User: The target is thioredoxin from Gammaproteobacteria.

Target sequence: MNKIIELTEQNFKNKVLQSKNFFLVDFWAPWCNPCKILAPILEEIAEEYSNISIGKVNIEEYSNIAPMYSIRSIPTLLLFYNSEVLATKVGAISKIQLKEFLDEHIKKNIKTS

Starting minibinder: EPARRAEARRIAYLVRVRVQHARDQMAGMKDTPRARRVRRQTEAAIRRFERLEREGKLTLEMAKEFHAQFKELYRQIDEVDAAQ

Predicted complex (target, then binder):
Amino acid sequence: MNKIIELTEQNFKNKVLQSKNFFLVDFWAPWCNPCKILAPILEEIAEEYSNISIGKVNIEEYSNIAPMYSIRSIPTLLLFYNSEVLATKVGAISKIQLKEFLDEHIKKNIKTS
Amino acid sequence: EPARRAEARRIAYLVRVRVQHARDQMAGMKDTPRARRVRRQTEAAIRRFERLEREGKLTLEMAKEFHAQFKELYRQIDEVDAAQ
């Protein structure tokens, strides 16, 4: 079962930076309505992409992570691979736009690895 | 004191994210008397926060007060949007 992972200061390194998968991280907050629009789209992507792990960081509960990646607005999606940020997408986007974003960057990096 | 400054910076970061979000939400509000009042209150709070941050005068206590203030202002913005 591909489930959205709750990312915390305690598990971020292990879950995201040490992952052998592409890891999509969503920075969000409970008061952010565009974040709530994005959430069900992430659930759908998690079911459709077995080669991507997906996690969410609640910036109100875990306030030390987002500043490390210069997150200035939410929602923001970071795509990680091999301990590095490959790409960033700021703002709520459609499912089609998210699939295009993922496919573009995964395709590029499959040819490299 | 270093711990207090670090905590103030963390809370100020959360306030900055809320300020950006409030600006985005206010851009979508219709021009009604209630919306104008909420916009004026929010913009005044933003100006005060940004001035104190720019001048290096934002204390931990002020950062906490702003965080609470913007939580309430965002709730009011949501109420105006919902009434539309």

All structures and outcomes here are computed predictions, not laboratory measurements.

Round 1 is R18A. In binder helix 1, R18 lies against target W31 and forms a salt bridge with target E60. Would the variant lose grip in the prediction?

Reply: No, its predicted grip tightens greatly, and it becomes the parent. A18 only grazes target W31, and binder V17 loses that contact, but binder R10 now meets target S63, binder Q25 meets target P34, and binder K71 takes over the salt bridge. Removing bulk probably lets the binder settle better.

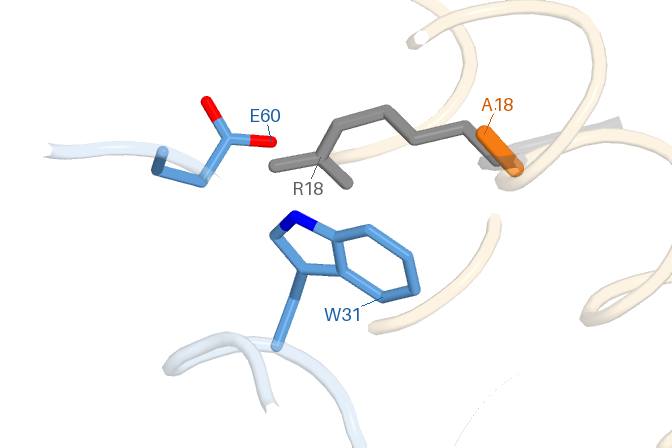
R18A beside target W31 and E60, with the old side chain gray, the new one orange and target residues blue. These views use one predicted model apiece and draw its polar contacts as dashes; a bond that most other predictions lack is treated as absent in the text.

User: Round 2 is K71Y, in helix 3. The lysine touches target W31 and pairs with target E60. Is modelled binding tighter or looser?

Reply: Neither; it is predicted to bind about as well, so the parent stays. Tyrosine keeps the contact with target W31 without the salt bridge, suggesting that the charge pair is dispensable.

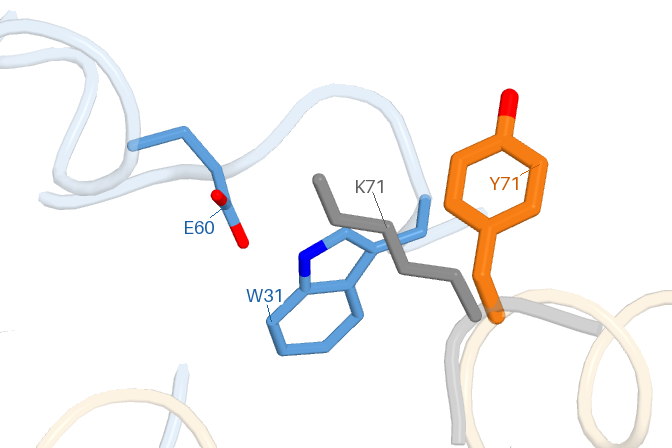
K71Y beside target W31 and E60.

User: Round 3 is Y13Q, in helix 1. The tyrosine rests on target A66, P67 and I71 and hydrogen-bonds to the I71 backbone. What is the verdict?

Reply: Unfavourable; predicted binding goes down, and Y13 stays. Glutamine keeps the hydrogen bond but packs only against target P67. The ring's broad nonpolar surface seems to be what counts.

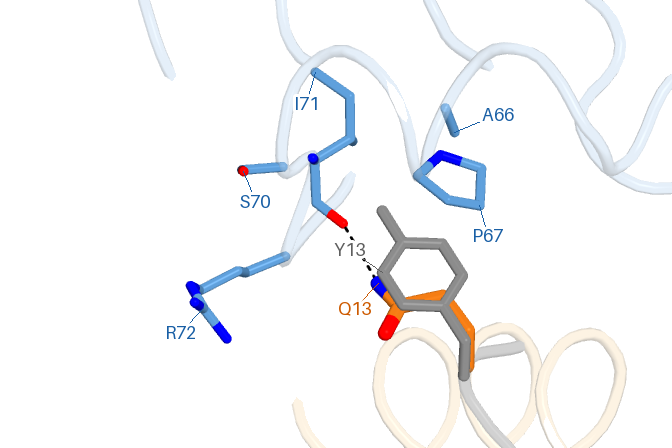
Y13Q among target A66, P67, S70, I71 and R72.

User: Round 4 is K71F, again replacing the lysine that contacts target W31 and E60. Can it be regarded as beneficial?

Reply: No, it is predicted to be inconsequential and is not kept. Phenylalanine leans on target W31 as tyrosine does, and that packing may offset the missing salt bridge.

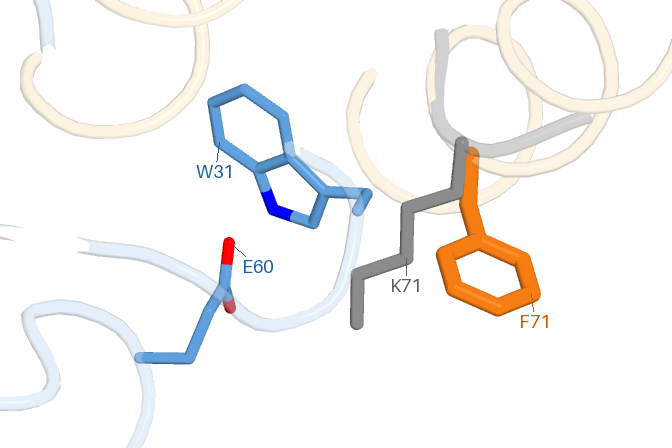
K71F beside target W31 and E60.

User: Round 5 is V17D, in helix 1, where valine sits against target R72, S73 and I74. Does it strengthen the modelled hold?

Reply: No, predicted binding gets far weaker, so V17 stays. The variant has no reliable placement from which to read contacts. Burying a carboxylate beside the nonpolar target I74 would probably cost it its water shell with little in return.

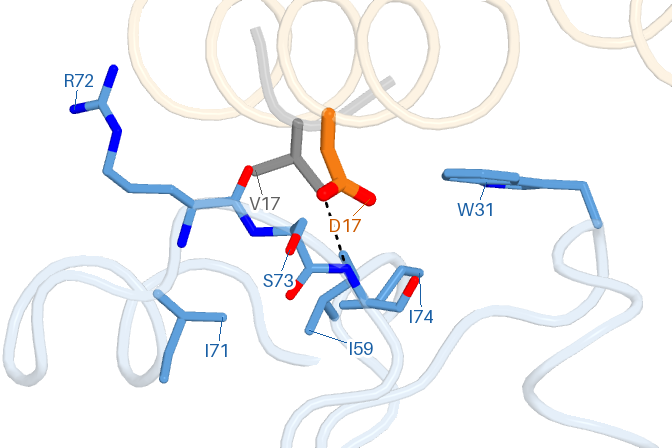
V17D with target W31, I59 and I71 through I74.

User: Round 6 is E1S, at the binder's N-terminal loop, which makes no lasting target contact. True or false: the variant is predicted to bind less tightly than the parent.

Reply: False; it is predicted to bind more tightly, and E1S/R18A becomes the parent. Serine makes no stable contact either, so the contacts do not explain the gain.

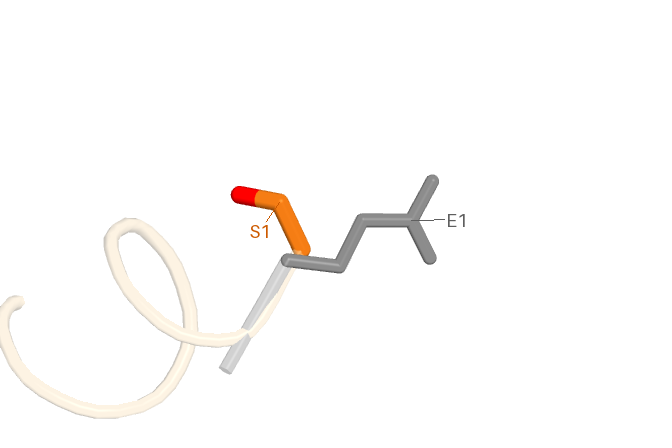
E1S, with no target residue near enough to draw.

User: Round 7 is L14H, in helix 1. The leucine nestles against target I59 and S63. Would the modelled grip loosen?

Reply: Yes, the predicted loss is large, and L14 stays. Histidine reaches the same residues, but its flat, polar ring is probably a poor match for the aliphatic target I59.

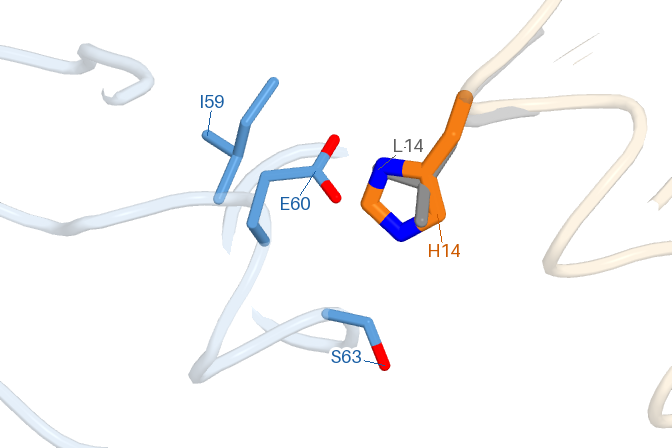
L14H beside target I59, E60 and S63.

User: Round 8 is L14M, replacing that same leucine on target I59 and S63. Is the prediction tighter or looser?

Reply: Predicted binding is far looser, so the parent stands. Methionine keeps target I59 and trades target S63 for E60. Since it is also nonpolar, leucine's branched shape appears to matter beyond hydrophobicity alone.

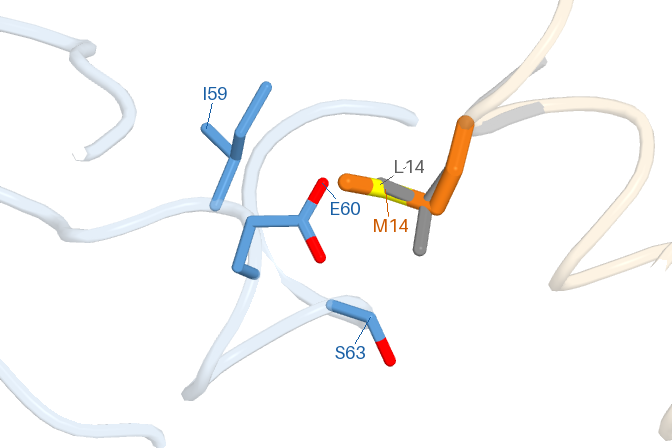
L14M beside target I59, E60 and S63.

User: Round 9 is V17W. In this parent, the valine touches target I59, R72, S73 and I74. What verdict does it get?

Reply: Strongly unfavourable; computed binding drops, and the mutation is discarded. No dependable bound arrangement emerges. Tryptophan is probably too large here, which, together with V17D, suggests a site for something small and nonpolar.

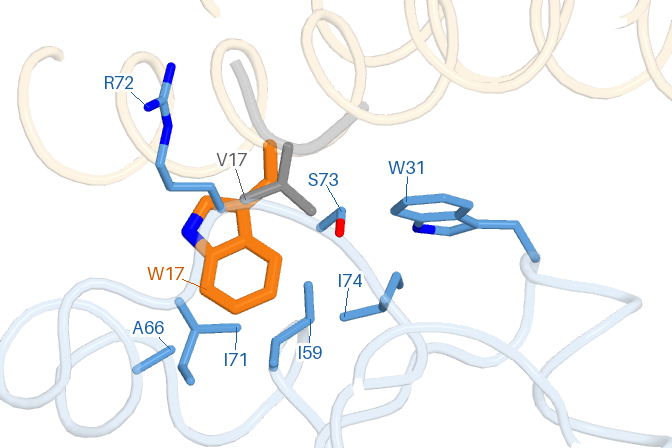
V17W with target W31, I59, A66 and I71 through I74.

User: Round 10 is Y13F. The tyrosine now covers target A66 and P67 and hydrogen-bonds to the target I71 backbone. Is the mutation beneficial?

Reply: No, it makes little predicted difference, and Y13 stays. Phenylalanine loses the hydrogen bond but preserves the packing. Y13Q keeps the bond and fares worse, so the ring is likely the useful part.

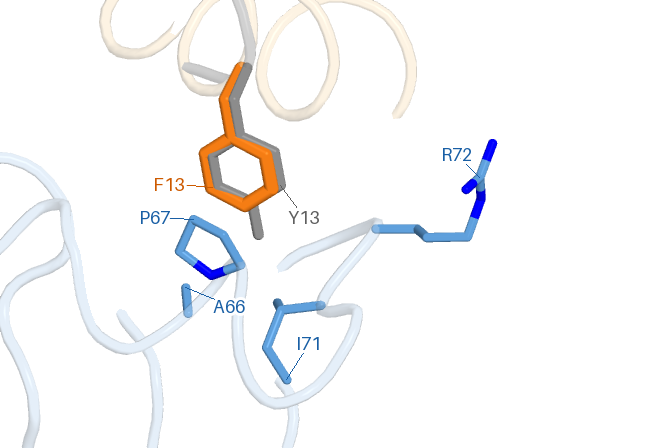
Y13F among target A66, P67, I71 and R72.

User: Round 11 is D78N, in helix 3, where aspartate hydrogen-bonds to target N33. Does it strengthen predicted binding?

Reply: No, predicted binding stays roughly level, and the parent is unchanged. Asparagine merely brushes target W31 and N33, while binder Q20 loses touch with target S73. The hydrogen bond apparently contributes little.

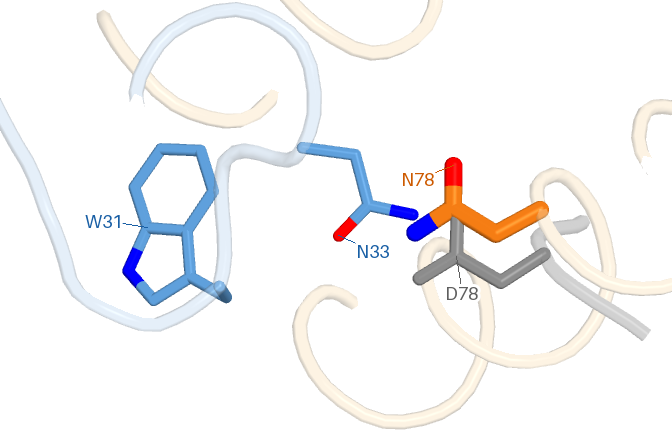
D78N beside target W31 and N33.

User: Round 12 is D81L, at a helix 3 position without a persistent target contact. True or false: modelled binding is weaker than the parent's.

Reply: False; modelled binding is tighter, making E1S/R18A/D81L the parent. Leucine also has no steady partner, and binder K71 loses its salt bridge to target E60, so contacts do not account for the gain. Leucine's greater helix propensity might help.

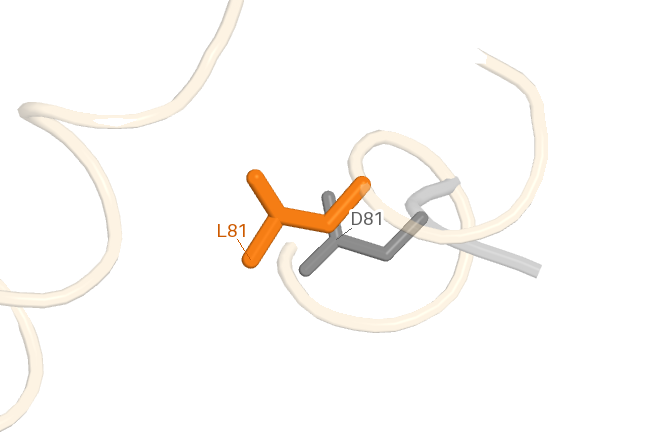
D81L, with no target residue near enough to draw.

User: Round 13 is Y74I, in helix 3, where tyrosine lies against target W31. Would the variant be expected to lose grip?

Reply: Yes, its predicted grip loosens sharply, and it is set aside. Its position on the target is uncertain. A shorter, beta-branched side chain probably cannot replace an aromatic ring against target W31.

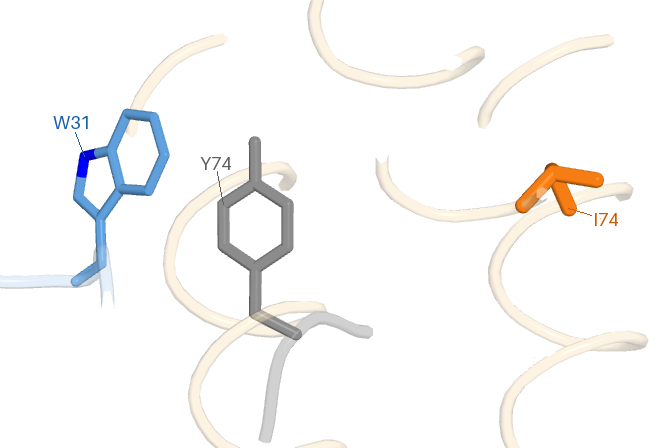
Y74I beside target W31, with the variant overlaid on the parent's pose.

User: Round 14 is L14Y. Here the leucine touches only target I59. Is computed binding tighter or looser?

Reply: Much looser in the prediction, so L14 stays. Tyrosine reaches target I59, S63, A66 and P67 and hydrogen-bonds to the S63 backbone. Binder Y13 gains a hydrogen bond to the target A66 backbone and binder K71 regains its salt bridge, but binder V17 loses target I59. Despite the added contacts, the larger ring may disturb the fit around that isoleucine.

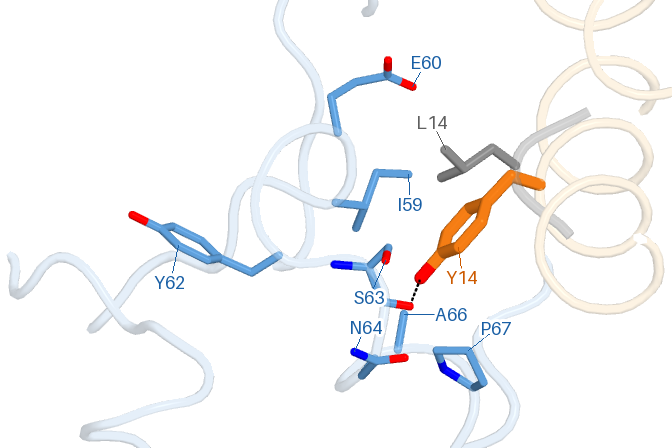
L14Y among target I59, E60, Y62, S63, N64, A66 and P67.

User: Round 15 is A18W, replacing the helix 1 alanine that skims target W31. What is the verdict?

Reply: Unfavourable; predicted binding falls steeply, and A18 stays. Tryptophan presses on target W31 and hydrogen-bonds to target E60, while binder K71 loses its contact with target W31. Like arginine, it probably crowds its neighbours.

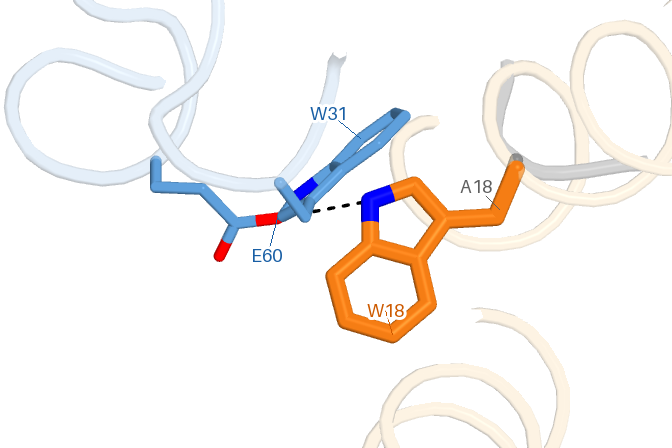
A18W beside target W31 and E60.

User: Round 16 is Y74F, again changing the tyrosine on target W31. Can it be counted as beneficial?

Reply: Yes, it is predicted to be beneficial and is carried forward. Phenylalanine still rests on target W31, binder K71 pairs with target E60 again, and binder V17 loses target S73. Given Y74I, the site seems to favour an aromatic ring, with the hydroxyl perhaps costly to bury.

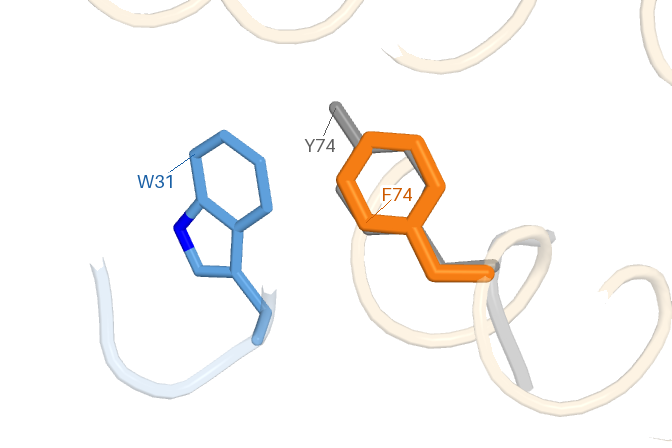
Y74F beside target W31.

User: Which design is best overall, and what does this target want from a binder?

Reply: E1S/R18A/Y74F/D81L, which is predicted to bind far better than the start and has a confidently modelled interface.

Final sequence: SPARRAEARRIAYLVRVAVQHARDQMAGMKDTPRARRVRRQTEAAIRRFERLEREGKLTLEMAKEFHAQFKELFRQIDEVLAAQ

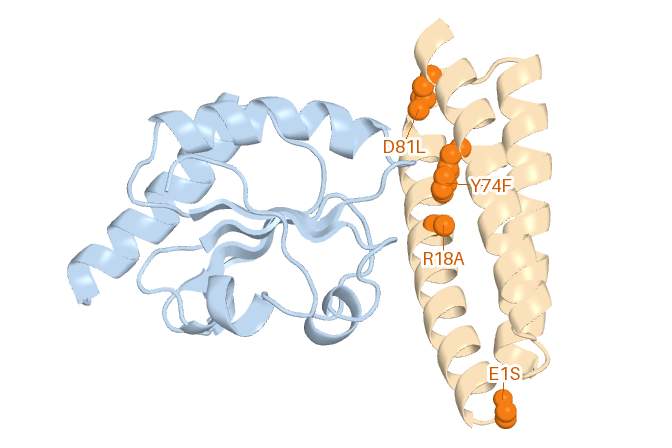
The final complex, with the target pale blue, the binder pale orange and side chains that differ from the start as orange spheres.

The predictions favour closely fitted nonpolar packing. Binder helix 1 needs an aromatic ring at 13 over target A66 and P67, leucine at 14 against target I59, valine at 17 against target I59 and I74, and a small residue at 18. In helix 3, phenylalanine at 74 suits target W31.

Binder K71 meets target W31 and E60, though aromatic replacements do about as well. Binder H21 on target W31, C32 and P34, binder Q20 on target R72 and S73, binder Q25 on target P34 and binder H67 on target E60 complete the interface, but their preferences are untested. Away from it, the predictions favour binder S1 and L81.

They argue against aspartate or tryptophan at binder position 17, bulk at 18, losing the ring at 13 or 74, and replacing L14 even with methionine. Extra polar contacts are not expected to make up for a poor fit.